The target is an ABM domain-containing protein from Allomuricauda nanhaiensis: MKNRVLLILLSVLVGNLACKKPKTNNTMIIEITKFQLKDGVTEDIFNQASLEFNKNYCSRCEGLVRRHLVKTDNGYMDIFLWKSREHVEKVQETFMQDEDAMKFASMIDTVGFEMKNYEAVGIYNFNN

The starting binder is a nanobody, numbered sequentially along its chain: QVQLVESGGALVQPGGSLRLSCAASGFTLIELVNRWYRQAPGKEREWVAGMMSLLPFVSYEDSVKGRFTISRDDARNTVYLQMNSLKPEDTAVYYCNVMSFGDYWGQGTQVTVSS

Structure prediction before any mutation:
């Protein structure tokens, strides 16, 4: 019986097709944080810290395409569009040593804080 | 009233290990950003390591990666820096830092790595 030779050849062909590296660099990521401010943090103080965070840290984040800071009924939502998952992950290398990033983060109440990342399956821009 | 007290600095030989502690009072560390900095003679203070509760980040300056480990004991309200494979270039005053609405610093603890 020579079935082992045939099976080996088939597994090599399947292995070659299965060895294609998945590409995640082209998948954009939407990062969404939901939060409330700590007691004693006013909207004016928070808005100023957000401007400095945006100007001095976000502007230097490779792959950060867009940011929307949204006021909600119960707090805030900060929505980031990133070019890739790898760009999002680089934040952990620089965030904690940046003064403006830390000042912004220090105003956020950890109770009820949520952060989720989503793969963007469609991004639609309009020039109306 | 917020207080940070570092301890554990000592004179050690190259290749040795030390564990620094930063005991906090007047607030709970679990809700804050915890950082270690160091300042060598004649140099600017530099960031060494950090951890935070808001985001699941723990990160290290490149020259200490794999040798130093930051950790936190919530029951003792204490942050640690485990320093292994110490080198003469690690000689510095080490500072605990906590970020809340403001920056809070300890007074520092001296680490000396010398033969």
């Amino acid at each position: 019986m020579k079935n082992r030779v045939l099976l080996i050849l088939l597994s090599v062909l399947v292995g070659n097709l299965a060895c294609k590296k998945p590409k995640t660099n082209n998948t954009m990521i939407i990062e969404i944080t939901k939060f409330q401010l700590k007691d004693g943090v006013t909207e004016d103080i928070f808005n100023q810290a957000s401007l400095e965070f945006n100007k001095n840290y976000c502007s230097r984040c490779e792959g950060l395409v867009r940011r929307h800071l949204v006021k909600t009924d119960n707090g805030y939502m900060d929505i980031f569009l990133w070019k890739s998952r790898e760009h999002v992950e680089k934040v952990q290398e620089t965030f904690m040593q940046d003064e403006d990033a830390m000042k912004f983060a220090s105003m956020i109440d950890t109770v009820g804080f949520e952060m989720k990342n989503y793969e963007a399956v469609g991004i639609y821009n309009f020039n109306n | 009233q917020v207080q940070l007290v570092e301890s554990g600095g000592a004179l050690v030989q190259p290749g040795g290990s030390l564990r620094l502690s930063c005991a906090a009072s007047g607030f709970t560390l679990i809700e804050l950003v915890n950082r270690w900095y160091r300042q060598a003679p004649g140099k600017e203070r530099e960031w060494v390591a950090g951890m935070m509760s808001l985001l699941p980040f723990v990160s290290y300056e490149d020259s200490v990666k794999g040798r130093f480990t930051i950790s936190r004991d919530d029951a003792r309200n204490t942050v640690y820096l485990q320093m292994n494979s110490l080198k003469p270039e690690d000689t510095a005053v080490y500072y605990c830092n906590v970020m809340s609405f403001g920056d809070y610093w300890g007074q520092g603890t001296q680490v000396t790595v010398s033969s």

None of these binders has been made or assayed, so every structure and outcome here is a prediction.

## Leu54 in CDR2

What does valine in place of the binder's Leu54 do? The leucine rests against the target's Ala105, Ile108, Thr110 and Phe113. The modelled interface is about the same, and the starting design remains the running best. Valine keeps Thr110 and Phe113, which suggests that a shorter hydrophobic side chain covers enough of this patch.

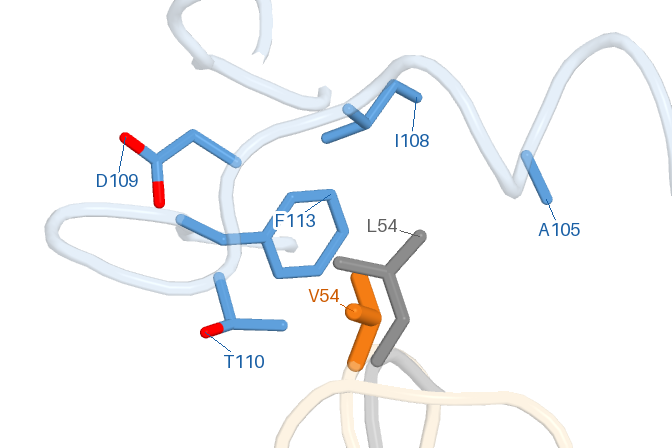
Valine in place of Leu54 near the target's Ile108, Thr110 and Phe113, with the old side chain gray, the new one orange and target residues blue. Each close-up shows one of several predicted models, with close polar atoms joined by dashes; the text counts only contacts that most of the models share.

## Met52 and Leu54

How does a mutant fare with tyrosine in place of Met52 and tryptophan in place of Leu54? The methionine lies against the target's Phe95, Met96 and Met102, while the leucine covers the patch around Phe113. The modelled interface deteriorates, and the pair is dropped. Neither new residue can be placed reliably. The rings may crowd the site, but neither mutation can be blamed individually.

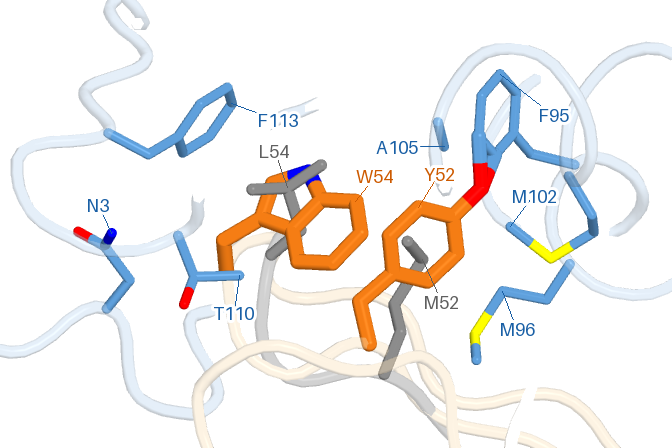
Tyrosine in place of Met52 and tryptophan in place of Leu54, with the target's Phe95, Met96, Met102 and Phe113.

## Phe57 in CDR2

What happens with leucine in place of Phe57? The ring meets the target's Val91, Gln92, Phe95 and Met96. Little changes in the modelled interface, so the running best stands. Leucine retains only Met96. The binder's Arg35 loses its hydrogen bond to that residue's backbone, but Trp47 now packs against Met96, and Glu31 gains a backbone hydrogen bond to the target's Lys38. These changes may offset one another.

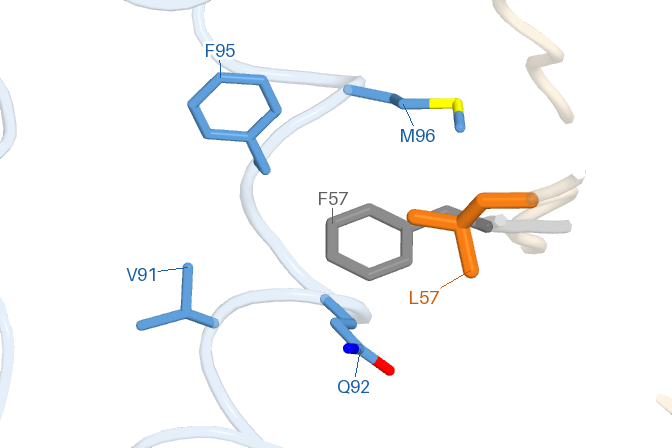
Leucine in place of Phe57, beside the target's Val91, Gln92, Phe95 and Met96.

## Phe57 again

And with proline in place of Phe57, the residue covering that same stretch of target helix? The modelled interface deteriorates, and proline is not kept. Its position is uncertain. Since leucine is tolerated, the likely trouble is proline's short reach or its constraint on the backbone.

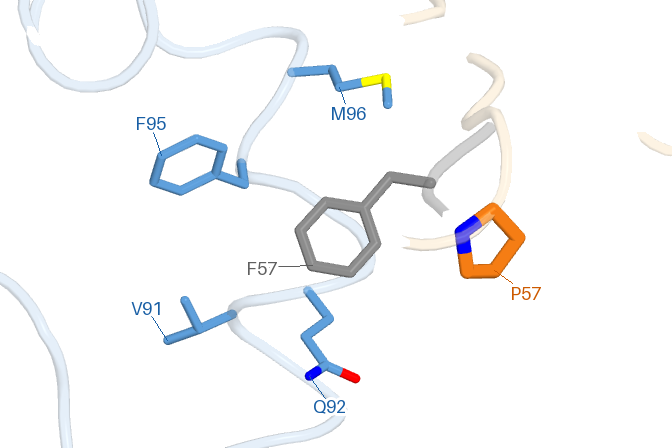
Proline in place of Phe57, with the target's Val91, Gln92, Phe95 and Met96.

## Glu31 in CDR1

What comes of serine in place of Glu31? The glutamate only grazes the target's Lys38 and Thr110. With this mutant the modelled interface deteriorates, so glutamate stays. Serine has no dependable pose. Losing a negative charge near Lys38 might matter, though such faint contacts do not settle the reason.

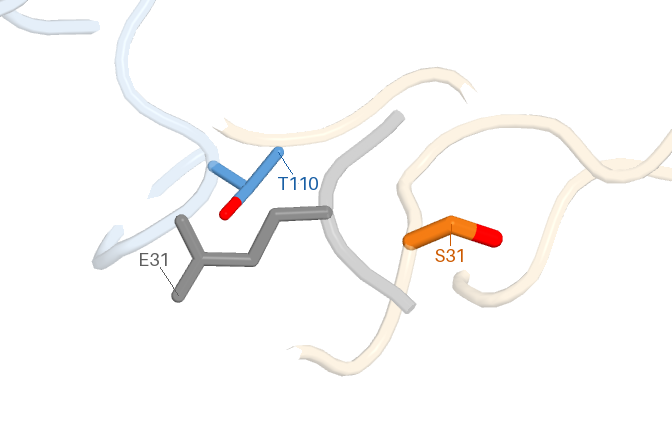
Serine in place of Glu31, near the target's Thr110.

## Met52 in CDR2

What about threonine in place of Met52, which touches the target's Phe95, Met96 and Met102? The modelled interface deteriorates and the mutation is discarded. The threonine cannot be located with confidence. Short, branched and partly polar, it probably fits these hydrophobic residues less well than a flexible methionine.

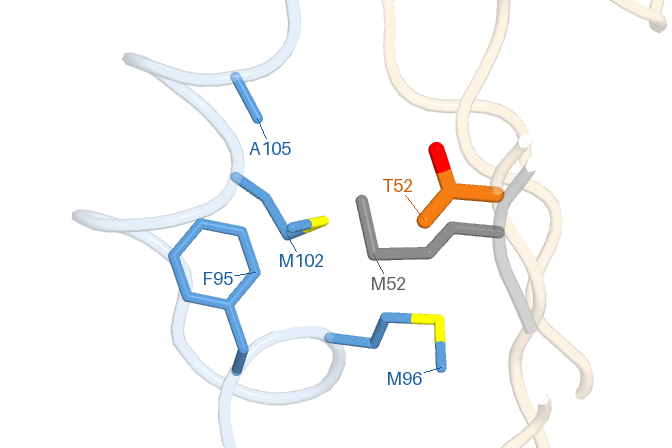
Threonine in place of Met52, facing the target's Phe95, Met96, Met102 and Ala105.

## Leu32 in CDR1

What is the effect of phenylalanine in place of Leu32? The leucine just brushes the target's Lys38. The modelled interface holds roughly steady, and the starting design is still the running best. The ring's placement is unclear, but this peripheral position seems to gain nothing from extra bulk.

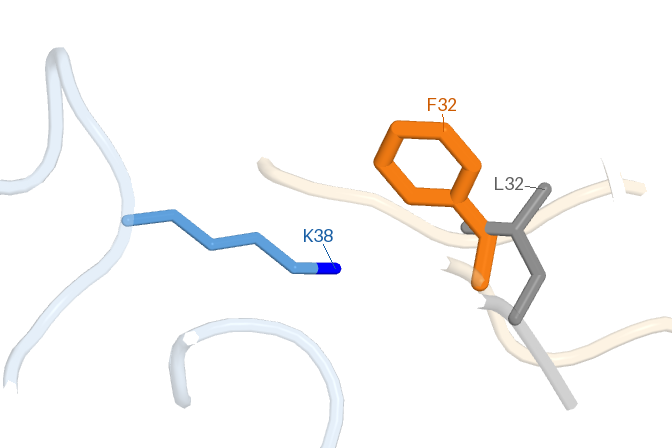
Phenylalanine in place of Leu32, next to the target's Lys38.

## Ser100 and Phe101 in CDR3

What follows from aspartate in place of Ser100 together with valine in place of Phe101? The serine's backbone hydrogen-bonds to the target's Ser106, and the phenylalanine leans on Lys38, Val41 and Met107. The modelled interface improves, making this mutant the running best. Asp100 preserves the backbone bond and forms a salt bridge with Lys38, while Val101 only skims Val41, Lys103 and Ser106. Charge pairing is a plausible reason, but the mutations are not tested separately.

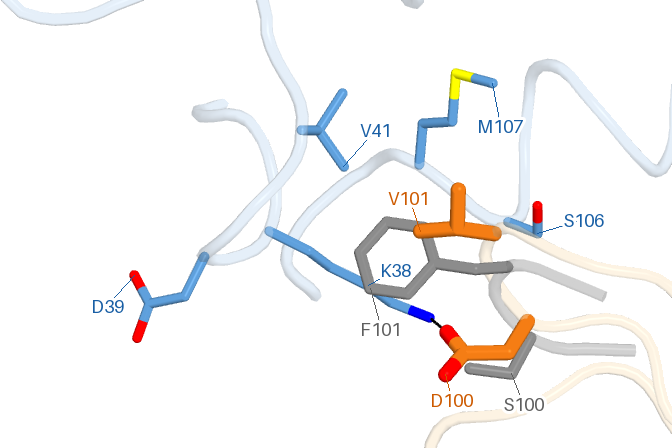
Aspartate in place of Ser100 and valine in place of Phe101, near the target's Lys38, Val41, Ser106 and Met107.

## Val58 in CDR2

How does threonine in place of Val58 fare? The valine has only a glancing contact with the target's Met96. The modelled interface improves, and Thr58 joins the running best. It makes no lasting target contact, so the benefit is probably indirect. The binder's Glu31 gains a backbone hydrogen bond to Lys38, Val33 meets Ser106, and Met52 trades Phe95 for Ala105, while Leu55 leaves Phe113 and Phe57 leaves Val91.

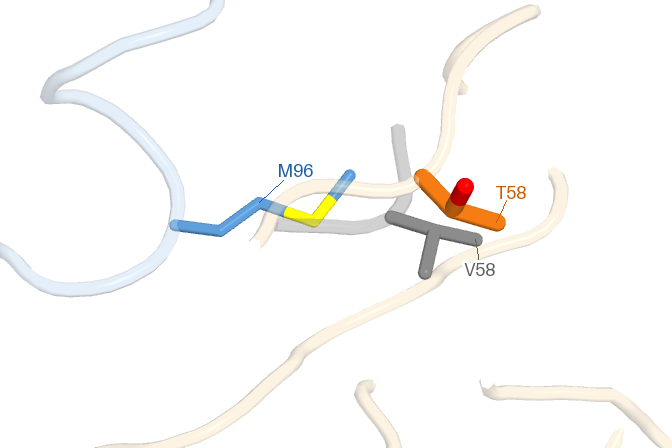
Threonine in place of Val58, near the target's Met96.

## Asp103 in CDR3

What does glutamate in place of the binder's Asp103 bring? The aspartate sits close to another negative charge, the target's Glu99. Here the modelled interface improves, and the mutation is carried forward. The like charges remain neighbours, but the binder's Val101 gains a backbone hydrogen bond to the target's Ser106. The longer side chain may let the loop settle differently.

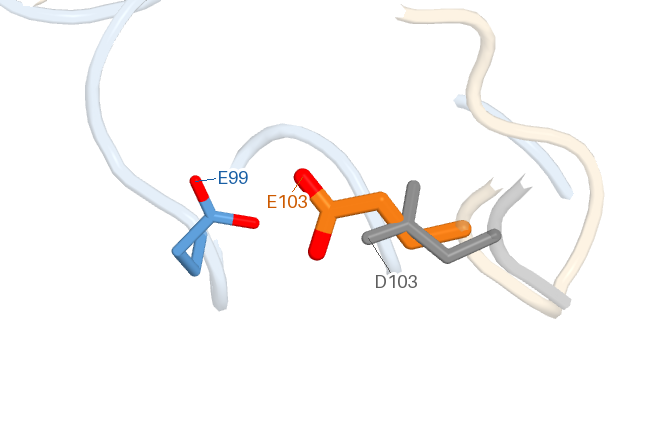
Glutamate in place of Asp103, beside the target's Glu99.

## Met99 in CDR3

What happens with tryptophan in place of the binder's Met99? The methionine packs against the target's Met102 and Lys103. The modelled interface improves, giving a new running best. Tryptophan keeps that packing and hydrogen-bonds to the target's Glu99, so its broad ring and NH donor appear to suit this mixed surface. Elsewhere, the binder's Met52 shifts from Met102 to Met96, and Glu31 bonds to Thr110 while nearing the like-charged Asp109.

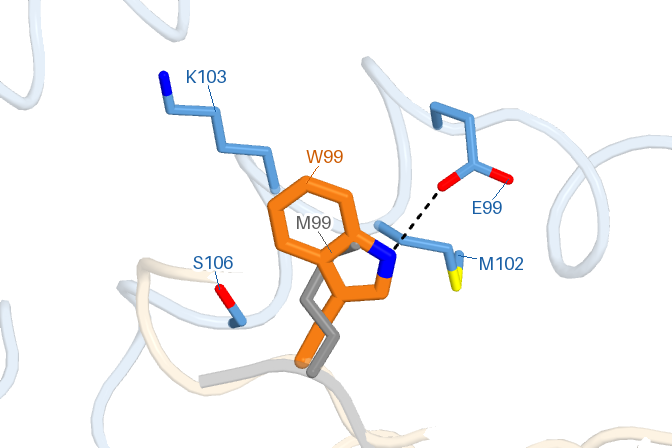
Tryptophan in place of Met99, with the target's Glu99, Met102, Lys103 and Ser106.

## Back to Leu54

What about aspartate in place of Leu54, which now rests on the target's Ile108, Thr110 and Phe113? The modelled interface deteriorates sharply, and leucine stays. The aspartate's pose is unresolved. Valine is tolerated here, so the likely cost comes from putting a charge against a largely hydrophobic patch.

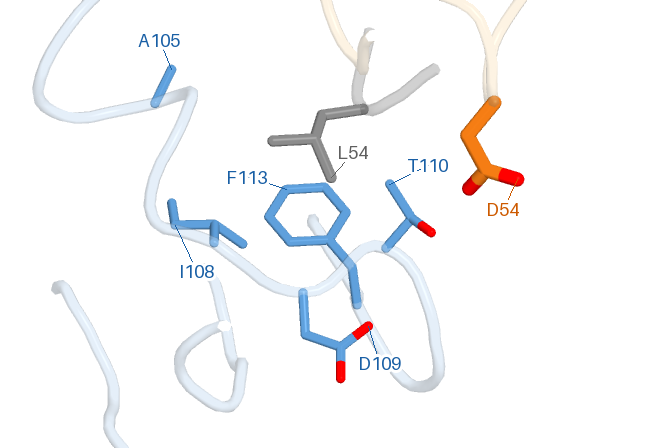
Aspartate in place of Leu54, laid onto the earlier design's pose near the target's Ile108, Thr110 and Phe113.

## Ser53 in CDR2

What does proline in place of Ser53 do? The serine lightly touches the target's Thr110. The modelled interface deteriorates greatly, leaving the running best unchanged. The binder shifts, with proline grazing the target's Leu6. Its Val33 gains Met96, but Glu31 loses its hydrogen bonds to Lys38 and Thr110. Proline may force a loop shape that seats the binder poorly.

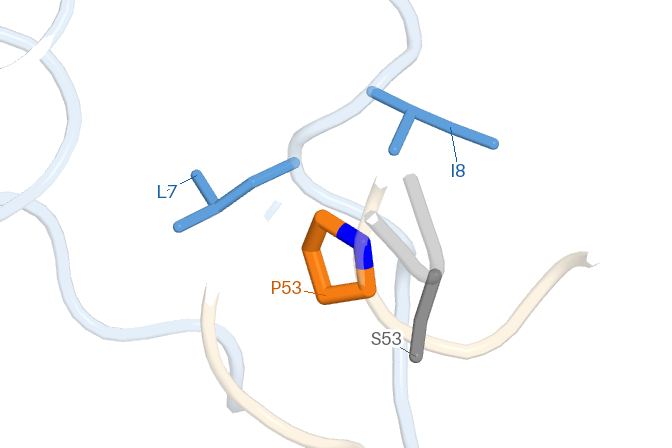
Proline in place of Ser53, with the old binder laid onto the new pose near the target's Leu7 and Ile8.

## Gly102 in CDR3

What comes of lysine in place of the binder's Gly102? The glycine has no persistent contact with the target. The modelled interface improves, and this mutant becomes the running best. Lysine makes no such contact either, so contacts do not explain the gain. It might stiffen the loop or balance the binder's nearby Asp100 and Glu103.

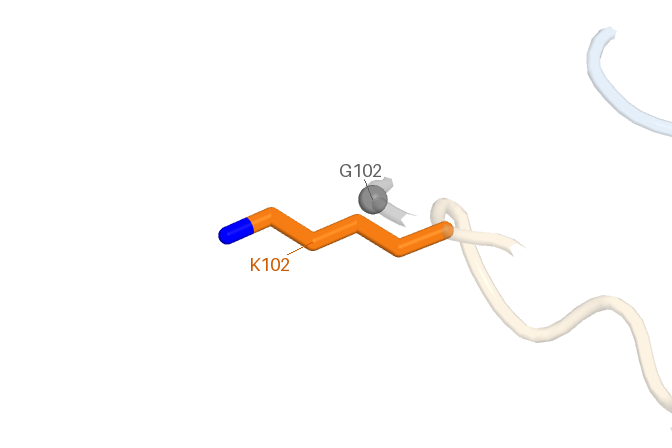
Lysine in place of Gly102, with no target residue close enough to be drawn.

## Leu54 with Lys102 present

How does aspartate in place of Leu54 fare in this running best? The leucine still covers the target's Ile108, Thr110 and Phe113. Once more the modelled interface deteriorates steeply, and the mutation is rejected. Aspartate merely brushes Thr110. The binder's Val33, Met52 and Leu55 also lose Ser106, Ala105 and Phe95 respectively, suggesting that a charge here loosens the surrounding packing.

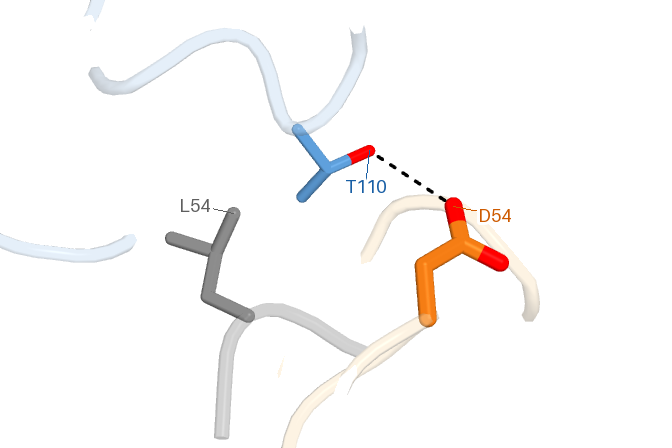
Aspartate in place of Leu54, with the old binder laid onto the new pose beside the target's Thr110.

## Leu54 and Phe57

What if aspartate in place of Leu54 comes with serine in place of Phe57? The leucine touches the target's Ile108, Thr110 and Phe113, and the phenylalanine touches Gln92 and Met96. The modelled interface deteriorates severely, and neither is kept. Asp54 holds only Thr110, Ser57 skims Leu6 and Met96, and the binder's Trp47 loses Met96. Aspartate alone is already very costly, so serine's share is unknown.

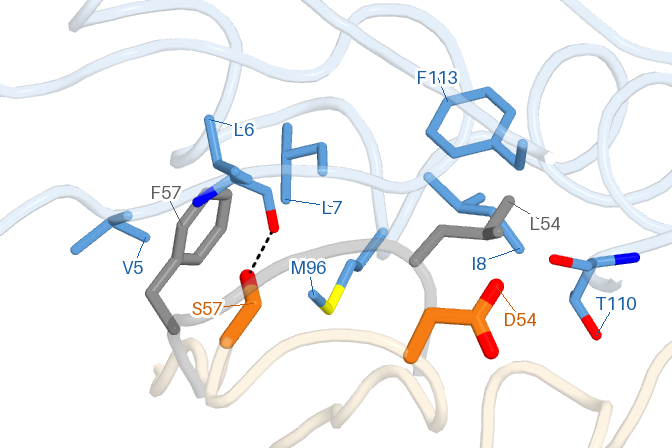
Aspartate in place of Leu54 and serine in place of Phe57, with the old binder laid onto the new pose near the target's Leu6, Met96, Thr110 and Phe113.

## Arg35 and Phe57

What follows from threonine in place of both Arg35 and Phe57? The CDR1 arginine hydrogen-bonds to the backbone of the target's Met96, forms a salt bridge with Glu99 and packs against Met102. The phenylalanine meets Gln92 and Met96. The modelled interface deteriorates by a wide margin, so the running best stands. Both threonines hardly reach the target, and the binder's Tyr37 and Trp99 lose their hydrogen bonds to Glu99, although Trp47 gains one to Met96's backbone. Losing the network around Glu99 probably contributes, but the mutations' effects cannot be separated.

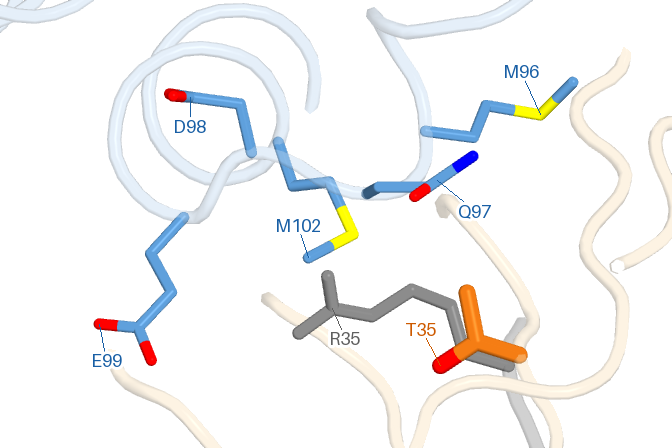
Threonine in place of Arg35, near the target's Met96, Glu99 and Met102.

## Ser53 with Lys102 present

How does proline in place of Ser53 fare now? The serine still just grazes the target's Thr110. The modelled interface deteriorates, and serine stays. Proline packs against Thr110, but the pose shifts again: the binder's Val33 trades Ser106 for Met96, Glu31 loses its bond to Lys38, and Met52 leaves Ala105. The local contact apparently cannot repay the wider disturbance.

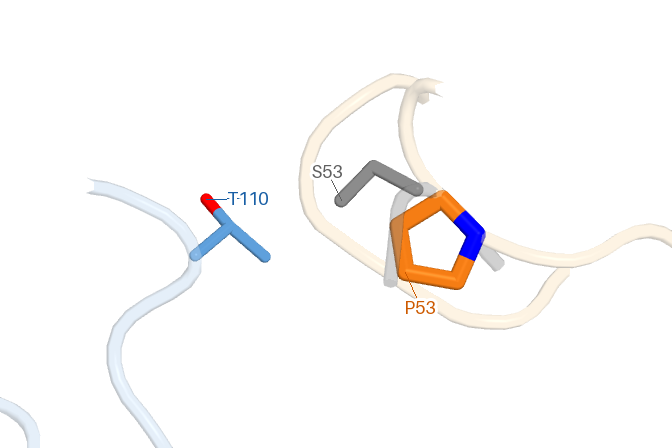
Proline in place of Ser53, beside the target's Thr110.

## What the target wants

The best design overall carries Thr58, Trp99, Asp100, Val101, Lys102 and Glu103: QVQLVESGGALVQPGGSLRLSCAASGFTLIELVNRWYRQAPGKEREWVAGMMSLLPFTSYEDSVKGRFTISRDDARNTVYLQMNSLKPEDTAVYYCNVWDVKEYWGQGTQVTVSS

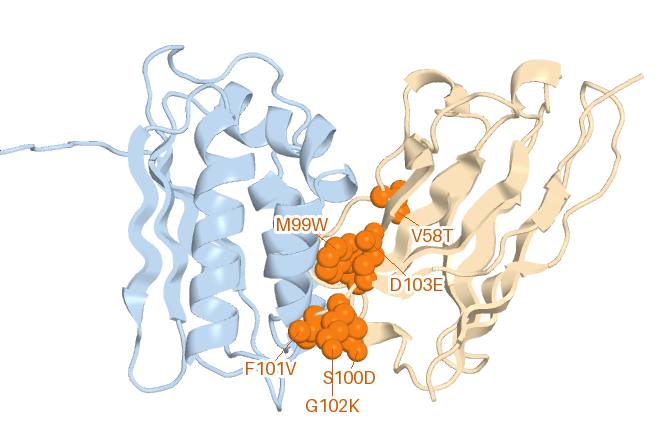
The whole final complex, with the target pale blue, the binder pale orange and the side chains that differ from the start as orange spheres.

Its modelled interface is confidently predicted and improves greatly on the starting design's.

The predictions favor hydrophobic side chains in CDR2. These are methionine at 52 against the target's Met96 and Ala105, leucine or valine at 54 against Thr110 and Phe113, and phenylalanine or leucine at 57 against Met96. The binder's Trp47 and Leu55 extend this packing.

They also favor polar partners for the target's charges. Its Glu99 is met by the binder's Arg35, Tyr37 and Trp99, and its Lys38 by Asp100 and the backbone of Glu31. Thr58, Lys102 and Glu103 help in the models without a clear direct explanation.

The predictions argue against aspartate at 54, proline at 53 or 57, threonine at 52 and serine at 31. They also disfavor pairing tyrosine at 52 with tryptophan at 54, or shortening Arg35 and Phe57 together to threonine.